Student: How can a binder grip a site that combines the backbone of an exposed strand, acidic side chains and a partly hydrophobic helix? The target is the ribosome maturation factor RimP from Chitinophagaceae.

Target: MSDTLEKIKAFTEPLLEGTDIFIVNIKIKPTNNIKLFLDSDTGLSVDKSVRVNRKLYHLIEESGMFPDGDFSLEVSSPGVDEPLGSWRQYKKNVGRTVLVTNNENAEQTGVLKEVSEEKIVLEVKIPKKKETQIVEIPFSDIKSTVVQIIF

Starting binder: RRFRVYMFRFPVPYPPPGEESGETEEELEERIRRRARRRIRRILRDNGLADVERFERLIRDQIDRRVEEAARSGGRYHFRLWLEYEED

Folding the sequences together gives this model.
Amino acid sequence: MSDTLEKIKAFTEPLLEGTDIFIVNIKIKPTNNIKLFLDSDTGLSVDKSVRVNRKLYHLIEESGMFPDGDFSLEVSSPGVDEPLGSWRQYKKNVGRTVLVTNNENAEQTGVLKEVSEEKIVLEVKIPKKKETQIVEIPFSDIKSTVVQIIF
Amino acid sequence: RRFRVYMFRFPVPYPPPGEESGETEEELEERIRRRARRRIRRILRDNGLADVERFERLIRDQIDRRVEEAARSGGRYHFRLWLEYEED
């Protein structure tokens, strides 16, 4: 857990107050390459991302946290094929078919029916039957969840 | 679909002694451009933007403006370059 990452998070959170935008993830790669992944409840626009990028850039520049002044700042949305990173992303995808991989690498596919802060609820087909069943999976048991795109 | 918004910030090394060397403004700009281009290509690759020629074309006007500004600064100058693009 880097001091730099915590500073960037602290600069970013006030910029998002009053909006439906939330942080999905922050990564810092060599050489001071900051990657800020954002999403929103209603869909993240390029214009909003530009505003966040410019305001955050100014805060980083003024702080002097990179003494040589050498850094890059990316603001982007996650790709559709990337694992979900927060419960707000889960809630956004209720009604979609997801592939859940648990901590033992067992996979389960189902329709995401409900999301709480502690668990998700899937509707899963029962093998050899037309019926479905409800499966509850605590977040602590989940390694990854990926939305399935039906082609 | 998926979009990315970048701000790249990097210093140009102390301006060479262009005023002391007898370089024209055009010669100084070319030297600055050469140094900046090397840095820009590295930054693009470090950010996973592998089609370096394409991304340089997208920001060419910005590069030109920053080179002119750097040549006139008479001192330390930080390039600030914006790139927006959408995948797919």

Tutor: Every structure and binding effect here is a computer prediction, not a measurement. The binder's first strand pairs with the target's, its V5, M7 and R9 making backbone hydrogen bonds to target V75, L73 and F71. Its second strand rests against the target's helix.

Student: What do the binder mutations R9Q and D46E do?

Tutor: The variant comes out far behind in the prediction. Binder R9 forms a salt bridge with target E61 and a hydrogen bond with Y57, while binder D46, on the first helix, only grazes the target. The variant has no reliable placement, so its new contacts are unknown.

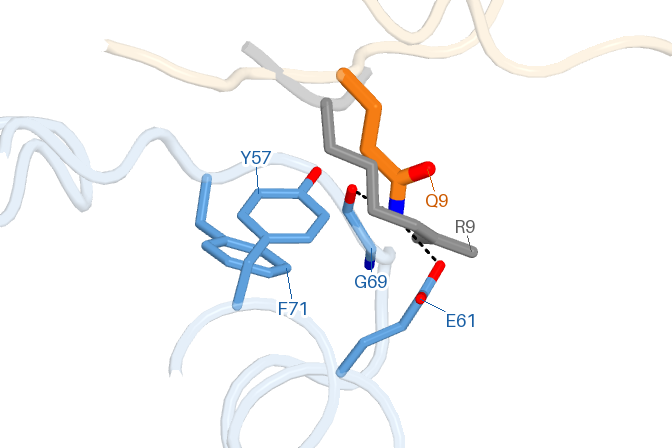
R9Q is shown with the old side chain gray, the new one orange, and target Y57, E61 and F71 blue. Each close-up shows one of several predicted models, with close polar atoms joined by dashes; the discussion ignores those that don't recur across predictions.

Student: What about R2W with M7Y?

Tutor: They are predicted to be very damaging, leaving the binding mode uncertain. Tryptophan cannot keep binder R2's salt bridge to target E82, and tyrosine may be too bulky where binder M7 meets target Y57.

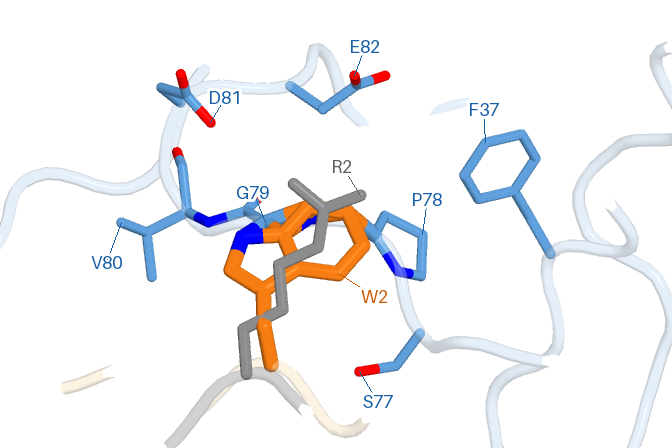
R2W is shown near target S77, P78, G79 and E82.

Student: And R4K with R9K?

Tutor: This variant falls far behind in the prediction, with no dependable complex. The two arginines pair with target E74 and E61, respectively. Lysine keeps the charge, so reach or hydrogen-bond geometry may matter at one or both positions.

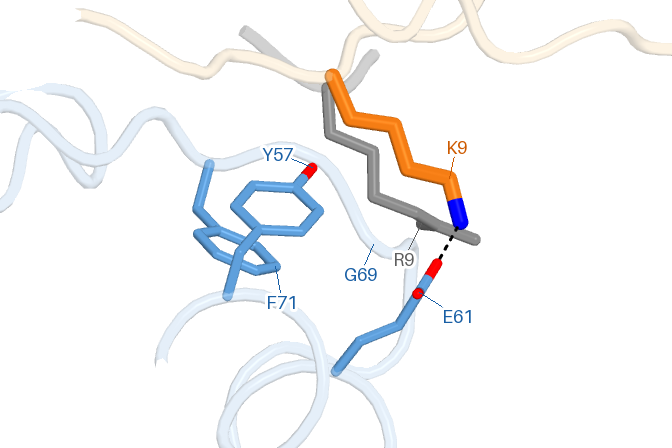
R9K is shown beside target Y57, E61 and F71.

Student: How does R2S with R9Q fare?

Tutor: The prediction puts it far behind. The salt bridges to target E82 and E61 are no longer possible, which may loosen both ends of the binder's strand, though no clear structure emerges to check this.

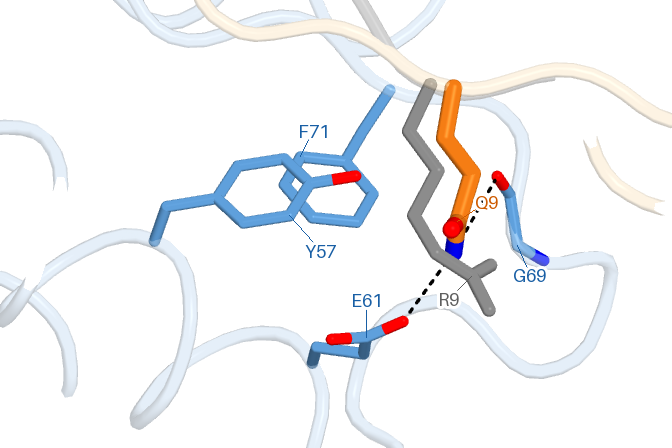
R9Q is shown among target Y57, E61, G69 and F71.

Student: What happens with R9V and R80W?

Tutor: They are predicted to be severely damaging, and the binder finds no definite position. In the parent, meaning the best design so far, R9 and second-strand R80 both lie against target Y57. The replacements may fit poorly there, and valine offers no side-chain hydrogen bond.

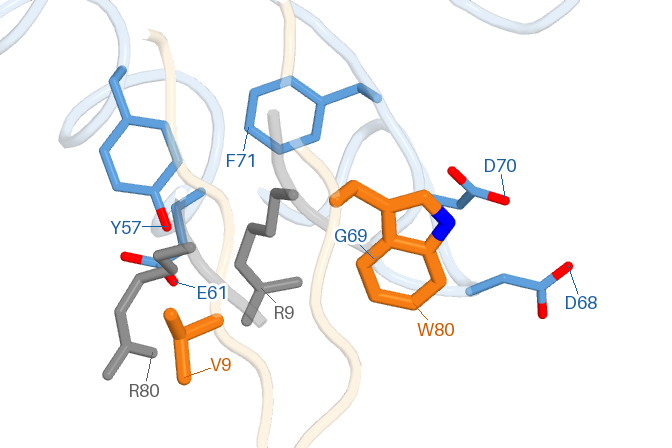
R9V and R80W are overlaid on the parent's pose near target Y57 and E61.

Student: And F3Y with D46Y?

Tutor: They come out far behind in the prediction, without a credible arrangement. Binder F3 nestles against target L44, S45, V46 and S49, where a hydroxyl may be unwelcome. Alternatively, binder Y46 might crowd target T31 and N33.

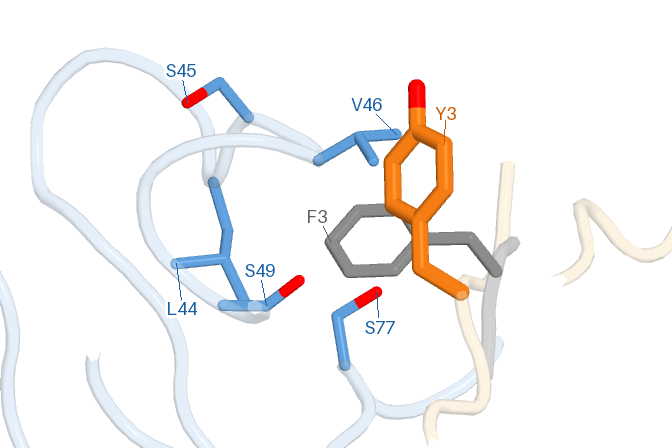
F3Y is shown beside target L44, S45, V46 and S49.

Student: What about F3V with W82L?

Tutor: Heavy damage is predicted, and the docking is unresolved. Both mutations shrink aromatic side chains, with binder F3 covering target V46 and binder W82 covering target N53 and R54. Lost packing is plausible, but neither mutation is isolated.

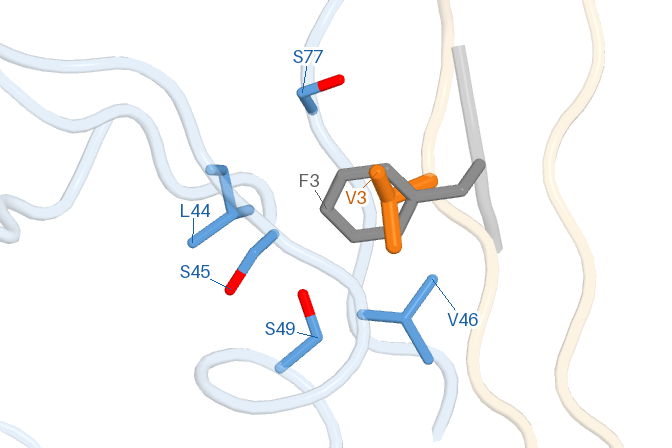
F3V is shown near target L44, V46 and S49.

Student: How do R4Q and Y6A do?

Tutor: They trail far behind in the prediction, with no settled interface. Binder R4 forms a salt bridge with target E74 and binder Y6 leans on it, so that glutamate probably loses two partners at once.

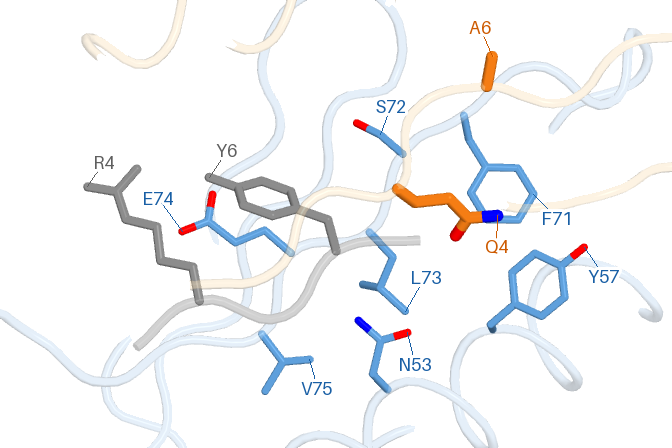
R4Q and Y6A are overlaid on the parent's pose near target S72, L73 and E74.

Student: What about F3L, R9Q and E84V together?

Tutor: This variant comes out ahead in the prediction and becomes the parent. Binder L3 covers less of the target than phenylalanine but keeps target V46 and gains a backbone hydrogen bond to target S77. Binder Q9 hydrogen-bonds to target Y57 and E61, so a neutral amide can serve there. Binder V84 only brushes target V46 and V50, where glutamate rested on V50. Since R9Q also appears in two losing variants, its companions seem to matter.

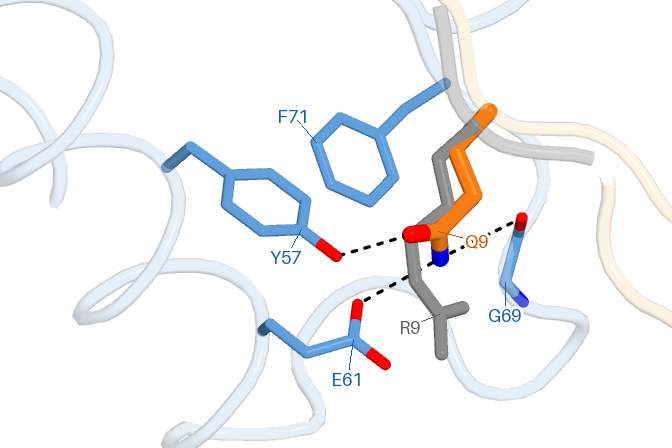
R9Q is shown with target Y57, E61, G69 and F71.

Student: And Q9Y with R80K?

Tutor: The pair is predicted to be very damaging, with no trustworthy placement. The parent's Q9 and R80 both hydrogen-bond to target Y57, an arrangement that a bulky ring and a shorter lysine may fail to reproduce.

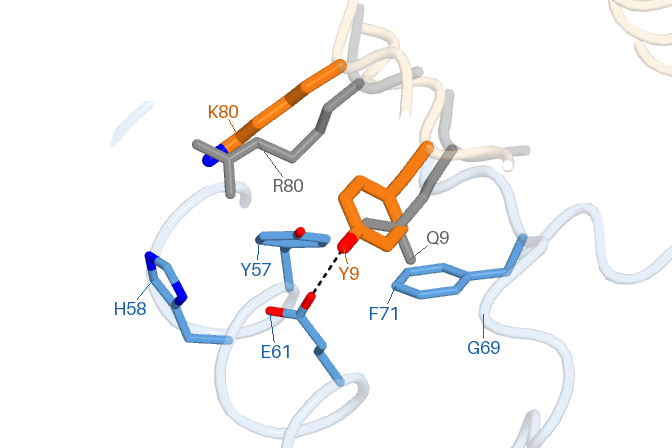
Q9Y and R80K are shown near target Y57, H58 and E61.

Student: What do R4Q and R80L do?

Tutor: They land far behind in the prediction, leaving the complex undefined. Glutamine cannot form binder R4's salt bridge to target E74, nor leucine binder R80's hydrogen bond to target Y57. Either loss could be responsible.

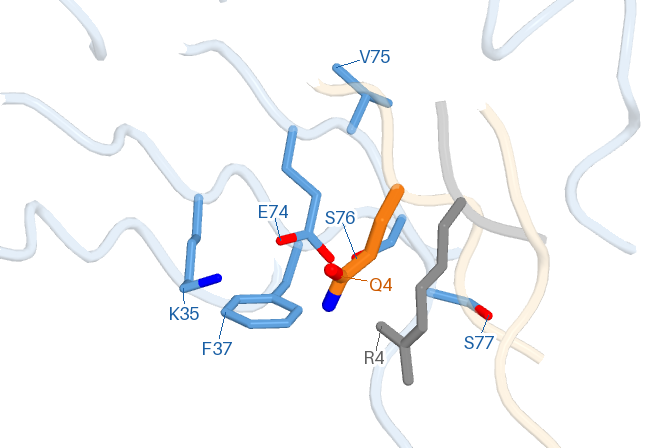
R4Q is overlaid on the parent's pose near target K35, E74 and S76.

Student: How about L3V with E68R?

Tutor: They are predicted to be advantageous, and both carry forward. Binder V3 still touches target V46, though the backbone bond to target S77 goes, and binder E86 now meets V46 too. Binder position 68, on the second helix, has no lasting target contact before or after, so the contacts do not clearly explain the gain. Valine's acceptance here does cast suspicion on W82L in the earlier F3V variant.

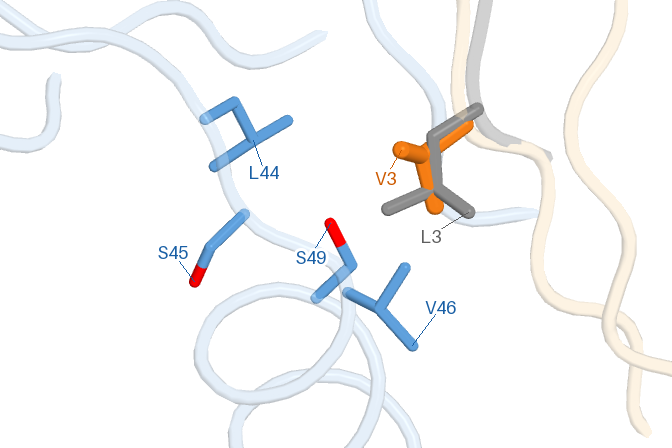
L3V is shown beside target V46, S49 and V50.

Student: And Q9I with R80M?

Tutor: That variant comes out far behind in the prediction and cannot be placed reliably. Both replacements are hydrophobic and give up hydrogen bonds to target Y57, suggesting that this patch needs polar partners.

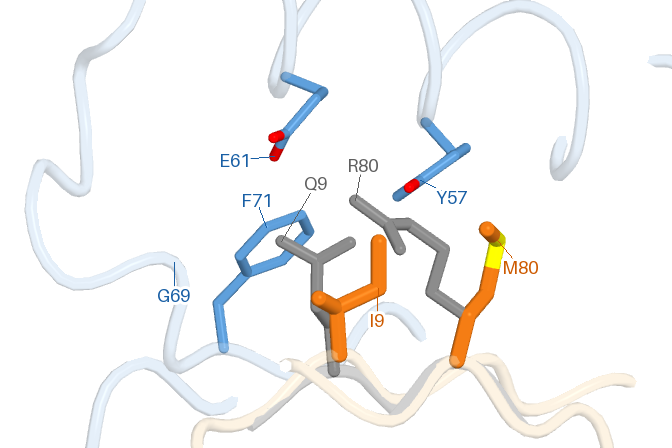
Q9I and R80M are overlaid on the parent's pose near target Y57 and E61.

Student: What happens with Y6I, P11V and P17E?

Tutor: They are predicted to be strongly damaging. Binder I6 still lies against target E74, binder V11 trades proline's packing on target D70 for a backbone hydrogen bond, and binder loop position 17 makes no stable contact either way. Elsewhere, binder F8 and H78 lose target S72 and D68, and binder R4 approaches the like-charged target K35. These shifts may outweigh new contacts from binder R2 and M7 to target E74 and F71.

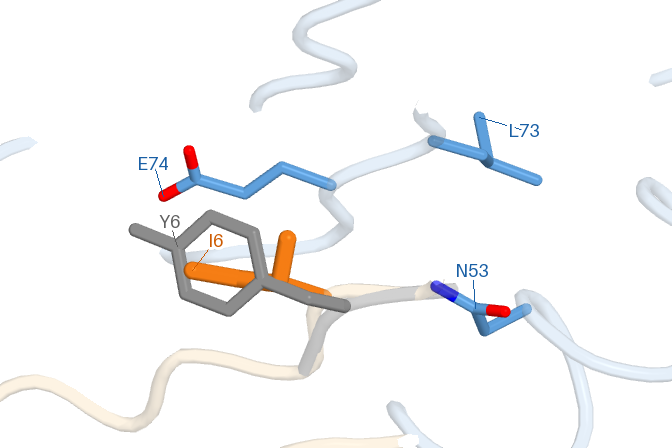
Y6I is shown beside target N53, L73 and E74.

Student: What about V3L with R4E?

Tutor: The prediction leaves it far behind, with no convincing binding mode. Leucine touched target V46 in an earlier parent, so R4E is the likelier cause. Binder R4 now rests on target S76, and a glutamate there could be repelled by target E74.

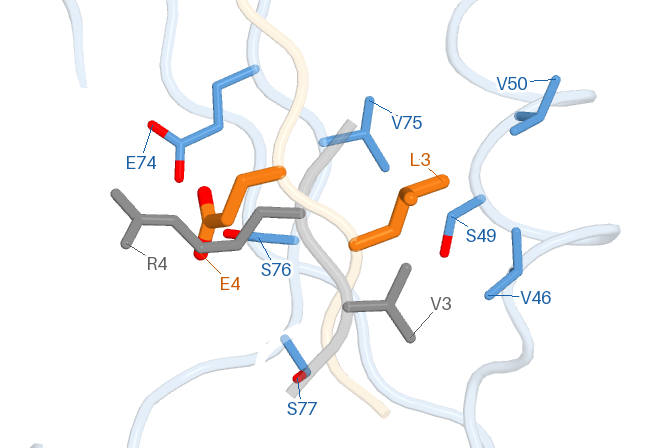
V3L and R4E are overlaid on the parent's pose near target V46, E74 and S76.

Student: And Y6I, D46E and W82L?

Tutor: Together they are predicted to be very damaging, and the interface is unresolved. In the parent, Y6 lies on target E74, D46 has a backbone hydrogen bond to target N33, and W82 covers target R54 and Y57. Removing two aromatic rings may cost too much packing.

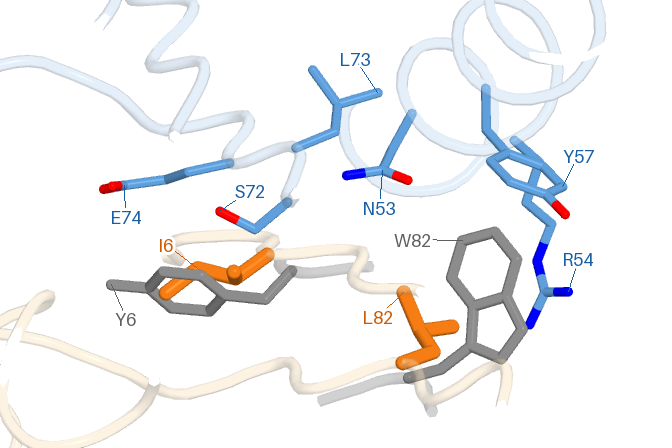
Y6I and W82L are overlaid on the parent's pose near target R54, Y57 and E74.

Student: How does D46E with D61E fare?

Tutor: It comes out ahead in the prediction and is kept. Binder E46 replaces the backbone hydrogen bond to target N33 with one from its side chain, perhaps through longer reach, and binder N47 gains a hydrogen bond to target S72. Binder position 61, on the second helix, has no persistent target contact in either form, but its contribution cannot be excluded.

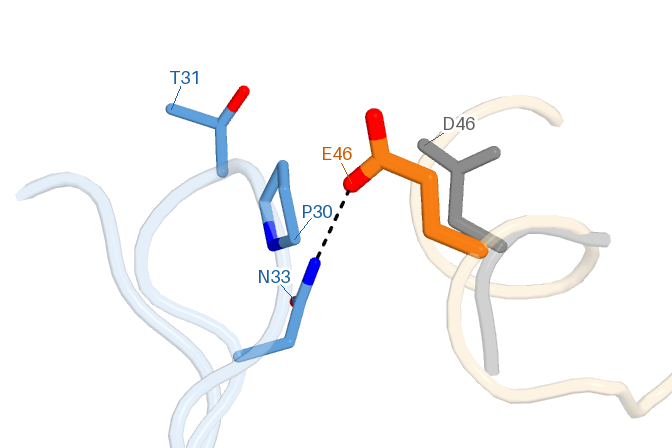
D46E is shown near target P30, T31 and N33.

Student: Which design is best overall?

Tutor: That variant, which is far ahead of the start in the prediction. It carries F3V, R9Q, D46E, D61E, E68R and E84V.

Final binder: RRVRVYMFQFPVPYPPPGEESGETEEELEERIRRRARRRIRRILRENGLADVERFERLIREQIDRRVREAARSGGRYHFRLWLVYEED

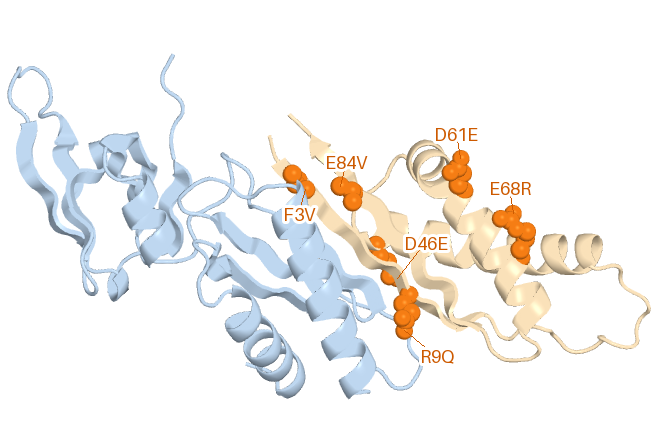
The final complex shows the target pale blue, the binder pale orange, and side chains that differ from the start as orange spheres.

Student: So what does this target want from a binder?

Tutor: The predictions favor a strand paired through the backbone of binder positions 5, 7 and 9, with an aliphatic residue at 3 against target V46. They favor hydrogen-bonding side chains, binder Q9 and R80, around target Y57 and E61, and the broad ring of binder W82 over target R54 and Y57. Binder R2, R4, Y6 and F8 line the target's strand and adjoining loop. From the binder's helix, R39 pairs with target D70, while E46 and N47 hydrogen-bond to target N33.

They disfavor variants with hydrophobic or aromatic residues at binder 9 and 80, aliphatic replacements at 6 and 82, or arginine removed from 2 or 4. Because the mutations always come in groups, each single-position preference remains an inference.